# Side-chain swaps in a nanobody directed at YqfC

A phenylalanine on one strand of the target, the putative sporulation protein YqfC from Eubacteriales, lies against aliphatic side chains from CDR1 and CDR2 of the starting nanobody. All structures and changes in binding described here are computed, and none is measured.

Target sequence (possibly one domain of the protein): MNVPGDVLYGDVLVRLSGNREAIIENYKGILLYTPEEIAVACKKFTLRFCGEHMHIQYFSGSDMKVIGTIETITYVSNGDLCF

Starting nanobody: QVQLVESGGGLVQPGGSLRLSCAASGSKFVPIDMGWYRQAPGEQRESVASMDLLGNTNYADSVKGRFTISRDNAKNTVALQMNSLKPEDTAVYYCHAAYLYDGKDIHYWGQGTQVTVSS

The two are predicted to dock like this:
Amino acid sequence: MNVPGDVLYGDVLVRLSGNREAIIENYKGILLYTPEEIAVACKKFTLRFCGEHMHIQYFSGSDMKVIGTIETITYVSNGDLCF
Amino acid sequence: QVQLVESGGGLVQPGGSLRLSCAASGSKFVPIDMGWYRQAPGEQRESVASMDLLGNTNYADSVKGRFTISRDNAKNTVALQMNSLKPEDTAVYYCHAAYLYDGKDIHYWGQGTQVTVSS
């Protein structure tokens, strides 16, 4: 099985099971954690999950699982932004 | 620069109560663990109570049933309600926070607040 090198070497990976479960691999840190909004820092961007009754079921140094009702997932720039 | 600011220490008689509070600031990240350590003169610093981001708690055996930790993740604050205080609880209490970044735990400490339990 041949897997692209960037998938193996640090790009964030997100696996969704319907709208009820997300597994995030290779994240950098946690920026916000509420039942309505979870923001996760990644190498090139922030992943923002918005929804209802969301919580982290488990996390490790680089992997986590979010469960709940996931309504939107947004990619947000990490750096300073001009208006 | 993460800063941990403790409050709530003081002098109290045996059997009394105190509530310690700590607020973490200076990071955009949420602490994955917050808690309290204490150190009496001549002793090693010991863990008293902690709560991780998911709400799991740990308590030292010597404080179980008397101390209660609580945490507000939105404000990055942790509190320790200390009831039924004993002279043996006399120590400097340090707020502790751990942050996760790029797979590594990063630890920060407050300056400490004195708790004295004496007749």

Numbering is sequential along each chain, not by an antibody scheme. Residues are the binder's unless marked as the target's. Each variant is built on and compared with the incumbent, the best design up to that point.

## I32L, Y101N and G103T

With I32L, Y101N and G103T, the binder is expected to bind far less tightly. In the incumbent, I32 of CDR1 touches target F59, while in CDR3, Y101 rests on target K28 and G103 makes a backbone hydrogen bond with target G61. The variant has no reliable pose, and no single swap can be blamed.

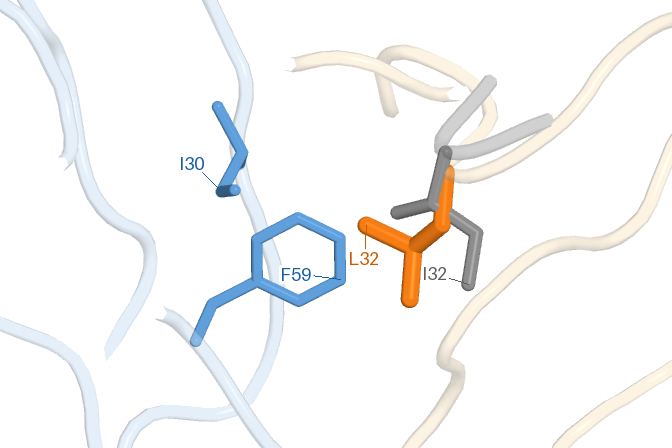
I32L near target I30 and F59, with the old side chain gray, the new one orange and target residues blue. The close-ups each come from a single predicted structure, whose polar contacts are dashed; some don't hold up in repeat predictions, and the text doesn't count them.

## V30L

V30L leaves predicted affinity about the same. This CDR1 position keeps its backbone hydrogen bond with target I30 and its packing on target L31 and L32, trading side-chain contact with target I30 for target Y33. Either aliphatic residue appears to suit this largely hydrophobic strand.

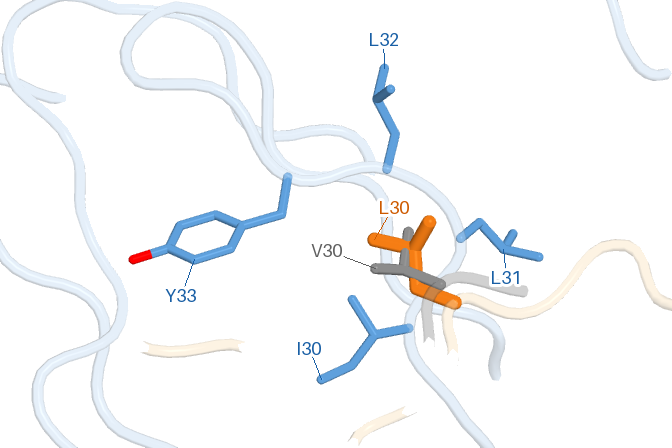
V30L beside target I30, L31, L32 and Y33.

## F29Y

Modelled engagement of the target by the F29Y variant persists essentially unchanged. Both rings lie on target G29, L31 and A41, whose small glycine and alanine plausibly leave room for a flat side chain. The added hydroxyl finds no partner.

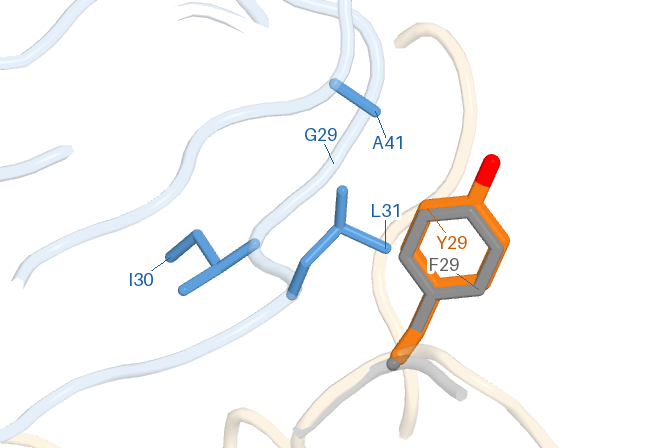
F29Y with target G29, I30, L31 and A41.

## D102F

With D102F, binding is expected to be much weaker. D102 in CDR3 holds target K28 through packing, a salt bridge and a backbone hydrogen bond, and phenylalanine retains only the packing. The loss of both polar links is a likely cause, and the missing backbone bond suggests that the loop shifts.

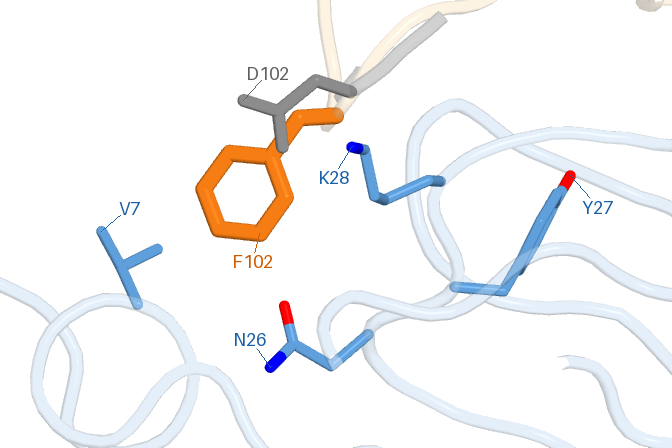
D102F with target V7, N26, Y27 and K28.

## L53R, L54I and G103T

Predicted affinity worsens sharply with L53R, L54I and G103T. In the incumbent's CDR2, L53 lies against target I30, Y33 and F59, and L54 against target I56 and F59. The variant cannot be placed with confidence. Arginine may be costly on this hydrophobic patch, but G103T, shared with the earlier unplaced variant, is also a suspect.

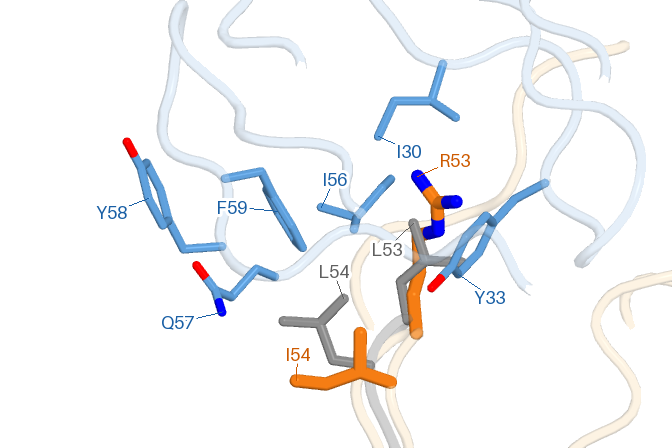
L53R and L54I, laid onto the earlier design's pose, near target I30, Y33, I56 and F59.

## F29R, V30L and I32V

Modelled engagement by the F29R, V30L and I32V variant wanes severely. No dependable pose emerges for comparison with the incumbent, where these CDR1 positions cover target G29 to L32, A41 and F59. V30L is tolerated alone, which points to the other swaps or to the combination.

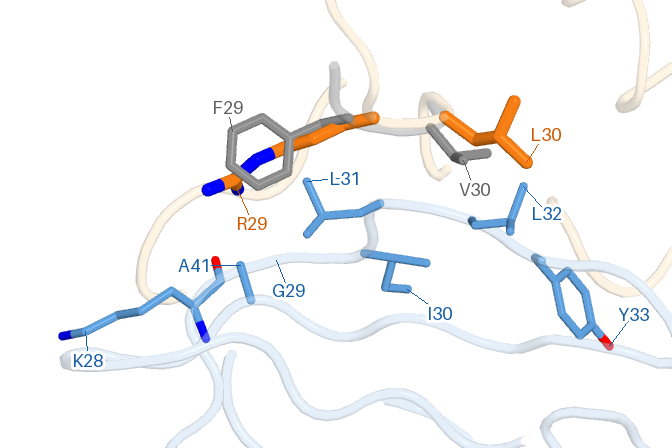
F29R and V30L, laid onto the earlier design's pose, along target K28 to Y33 and A41.

## I32V

With I32V alone, the binder is expected to bind about as tightly. Valine still reaches target F59, so isoleucine's extra carbon seems dispensable. By elimination, F29R, which puts a charge on a nonpolar surface, becomes the likeliest cause of the preceding loss, although it is never tested alone.

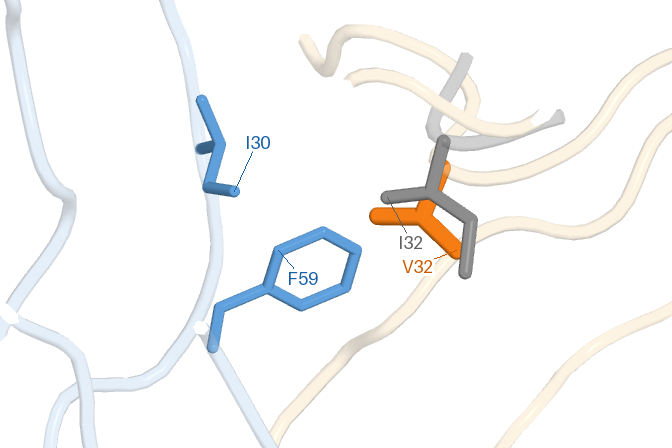
I32V near target I30 and F59.

## V30I, L53I and L100V

V30I, L53I and L100V together worsen predicted affinity. Isoleucine at 30 makes the same contacts as the tolerated leucine, and I53 keeps the partners of L53. In CDR3, L100 packs on target Y27 and G61, whereas the shorter valine only grazes that region. This is the clearest structural loss, but its effect is not isolated.

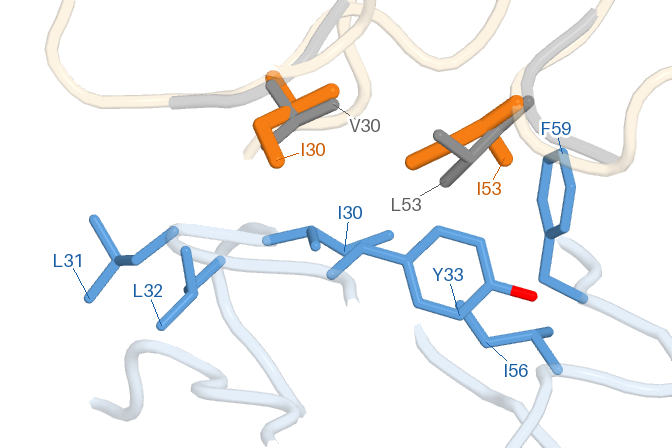
V30I and L53I with target I30, L31, L32, Y33, I56 and F59.

## K28R

Modelled engagement by the K28R variant intensifies, and it becomes the incumbent. The binder's lysine, in CDR1, only brushes target I30 and L31. Arginine hydrogen-bonds to the backbone of target N78 and D80 and packs on target L81, while Y99 and I106 gain contact with the target's terminal F83. The long side chain and its guanidinium donors may help draw the target's C-terminal tail into the interface.

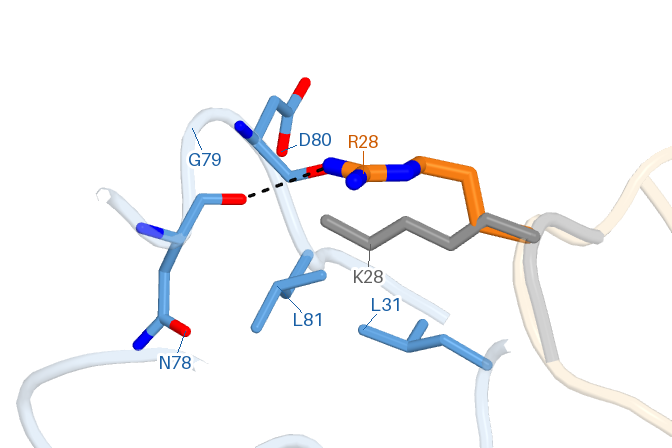
K28R with target L31 and N78 to L81.

## Y101I

With Y101I, the binder is expected to bind less tightly. Y101 now packs on target F83, but isoleucine only skims target K28. L100 gains target F59, yet F29 loses target F83, L53 loses target I30, and R28 loses its bond to target N78. An aromatic ring at 101 probably helps hold the tail.

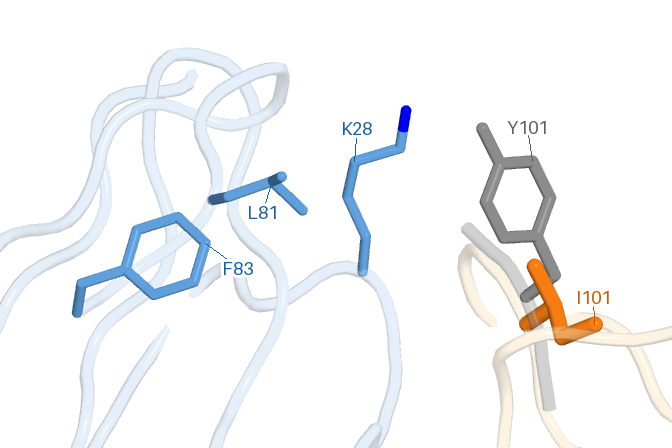
Y101I with target K28, L81 and F83.

## L100A

Predicted affinity worsens with L100A. Alanine keeps contact with target G61 but no longer reaches target Y27. In this incumbent, the lost hydrophobic packing plausibly accounts for the decline.

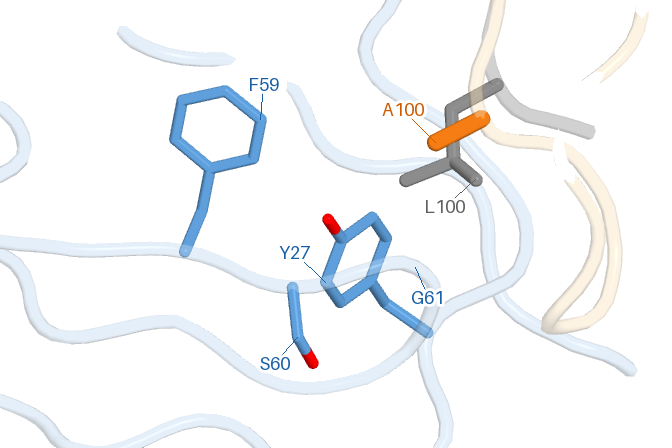
L100A with target Y27, F59, S60 and G61.

## Y99W

Modelled engagement by the Y99W variant strengthens, making it the new incumbent. Both CDR3 residues pack on target F83, but the indole offers a broader face. S27 also reaches target F83, F29 adds target I30, and L100 exchanges target Y27 for target F59. These gains apparently outweigh the loss of the R28 bond to target N78 and the L53 contact with target I30.

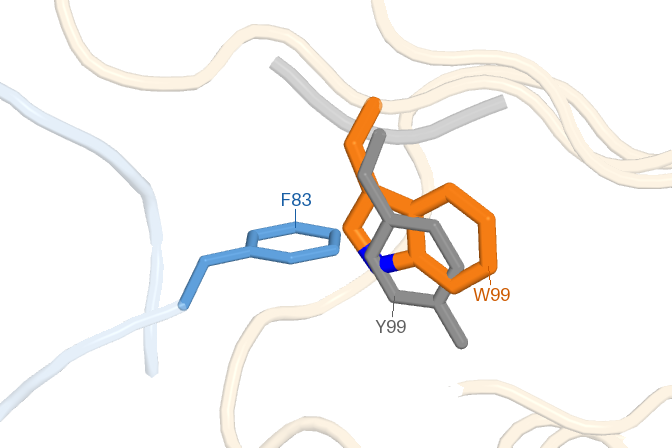
Y99W beside target F83.

## L54I

With L54I, the binder is expected to bind about as tightly, and the incumbent stays. Both isomers pack on target I56 and F59, so branching seems to matter little here. A new contact between Y101 and target C82 brings no evident benefit.

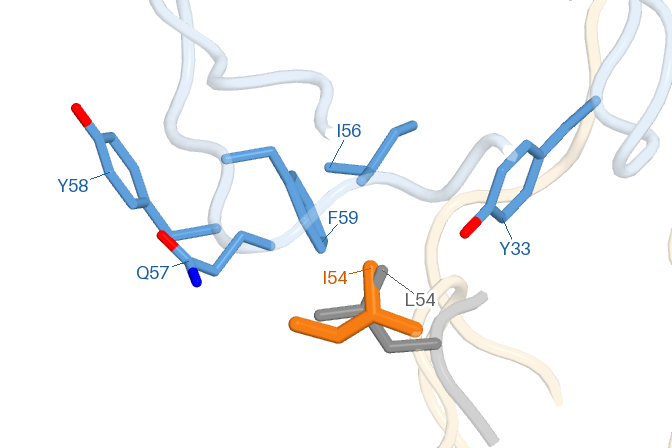
L54I with target Y33 and I56 to F59.

## L54I, L100A and G103Q

L54I, L100A and G103Q together improve predicted affinity, and all are carried forward. I54 keeps target I56 and F59, while A100 retains target G61 but gives up target F59. G103 only grazes target G61 in the incumbent, and glutamine has no stable partner. In CDR2, D52 gains target F59 and L53 gains target I56.

The contacts at the swapped positions do not explain the gain, and no swap can take the credit. L100A may cost less now because L100 has already left target Y27.

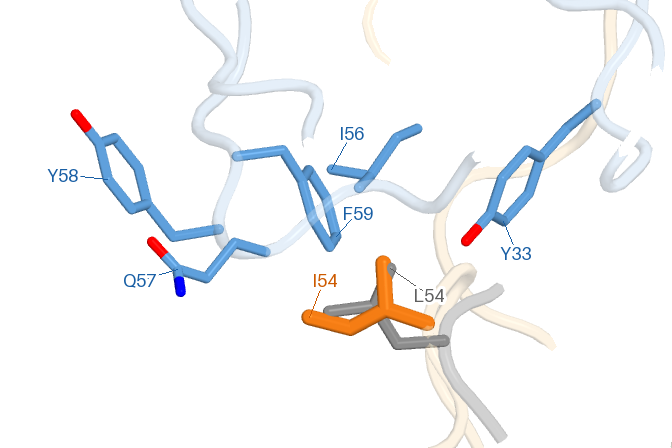
L54I in the combined variant, with target Y33 and I56 to F59.

## Y101I

Modelled engagement by the Y101I variant of this incumbent wanes sharply. Y101 packs on target K28 and F83 and hydrogen-bonds to the latter's backbone, whereas isoleucine keeps only a glancing touch on the lysine. V30 gains target L32, but V2 and S27 lose target F83, and R28 loses target L81. As before, removing the tyrosine appears to loosen the tail.

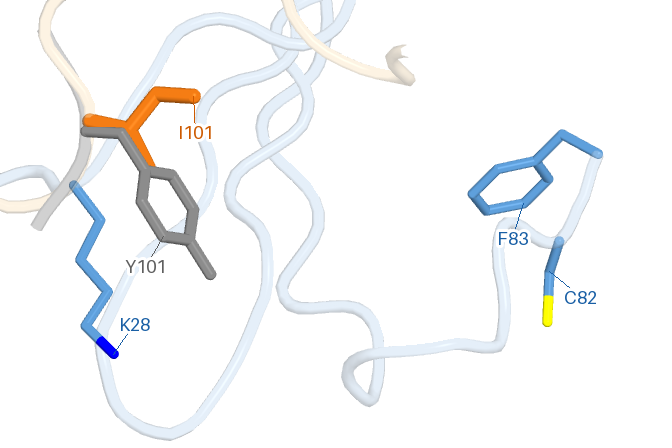
Y101I with target K28, C82 and F83.

## W99T

With W99T, binding is expected to be weaker. Threonine makes no lasting contact where tryptophan covers target F83, and V2, S27 and R28 again release the tail. V30 gains target L32, Q103 touches target G61, and D102 recovers its salt bridge with target K28, without making up the deficit. Position 99 seems to need a large ring.

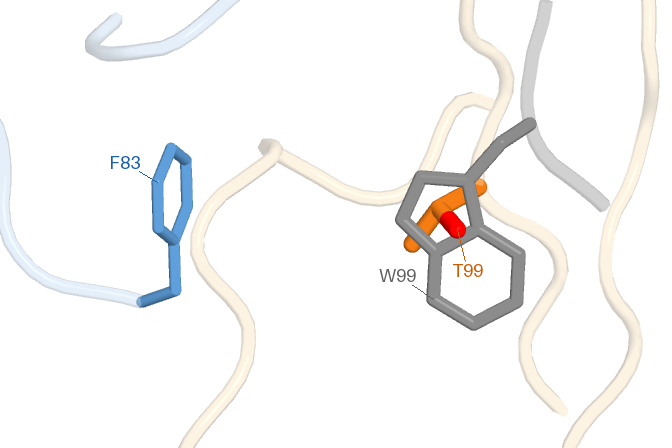
W99T beside target F83.

## W99T, Y101I and H107D

Predicted affinity falls steeply with W99T, Y101I and H107D. Both CDR3 rings on target F83 are gone, as are the tail contacts of V2, S27 and R28. R28 moves to target L31, V30 gains target L32, and the D102 salt bridge returns. Neither residue at 107 has a steady target contact, and the other swaps, each harmful alone, could explain the result.

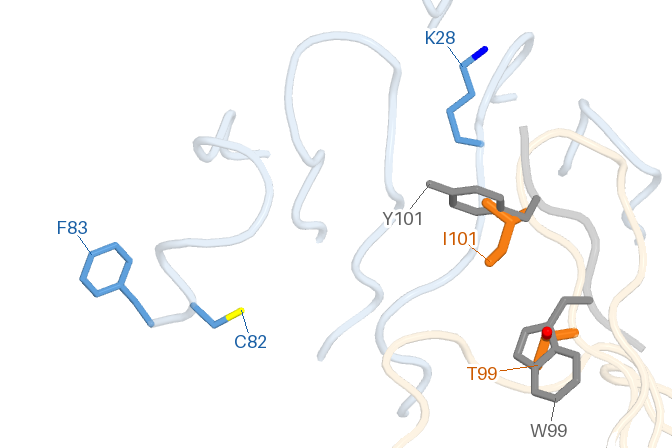
Y101I and W99T with target K28, C82 and F83.

## F29L

Modelled engagement by the F29L variant weakens greatly. F29 spans target G29, I30, L31, A41, L81 and F83, linking the strands to the tail. Of these, leucine keeps only target G29, L31 and F83. Y101 also loses its hydrogen bond, L53 loses target I56, and A100 loses target G61. New contacts, including a bond from S27 to the backbone of target C82, do not compensate. Since tyrosine is tolerated earlier, the position appears to need an aromatic ring, beyond simple hydrophobicity.

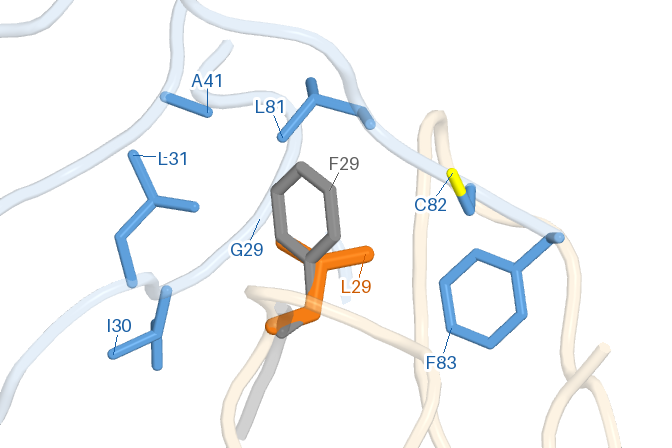
F29L with target G29, I30, L31, A41, L81, C82 and F83.

## The best design and what the target favors

The best design carries K28R, L54I, Y99W, L100A and G103Q. It has a confidently modelled interface and is predicted to bind far better than the starting nanobody.

Its sequence: QVQLVESGGGLVQPGGSLRLSCAASGSRFVPIDMGWYRQAPGEQRESVASMDLIGNTNYADSVKGRFTISRDNAKNTVALQMNSLKPEDTAVYYCHAAWAYDQKDIHYWGQGTQVTVSS

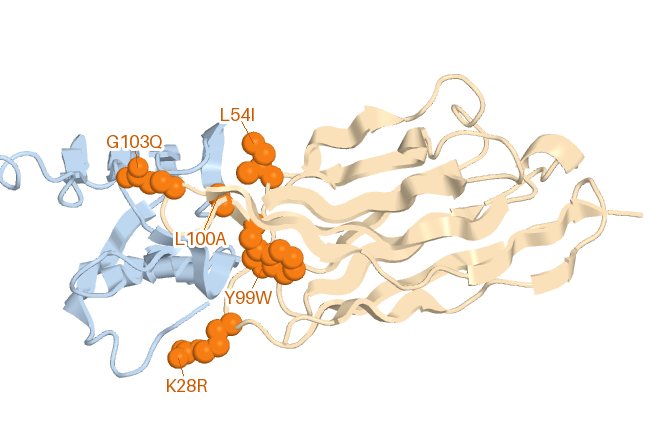
The whole final complex, with the target pale blue, the binder pale orange and side chains that differ from the start as orange spheres.

The predictions favor a binder that covers the target's hydrophobic strands and also holds its C-terminal tail. Around target F83, they favor tryptophan at 99 and tyrosine at 101, supported by V2, S27 and I106. An aromatic ring at 29 joins strands to tail, and arginine at 28 reaches target L81.

Along the strands, the models favor aliphatic residues at 30, 32, 53 and 54, with some latitude in shape at 30, 32 and 54. They also favor keeping the backbone bond from position 30 to target I30, and aspartate at 102 against target K28, although its salt bridge is absent from the best design. The preferred size at 100 depends on context.

The swaps to avoid, on these predictions, replace the rings at 29, 99 or 101 with smaller side chains or put phenylalanine at 102. Arginine at 29 or 53 and threonine at 103 are also suspect, though they appear only in combinations.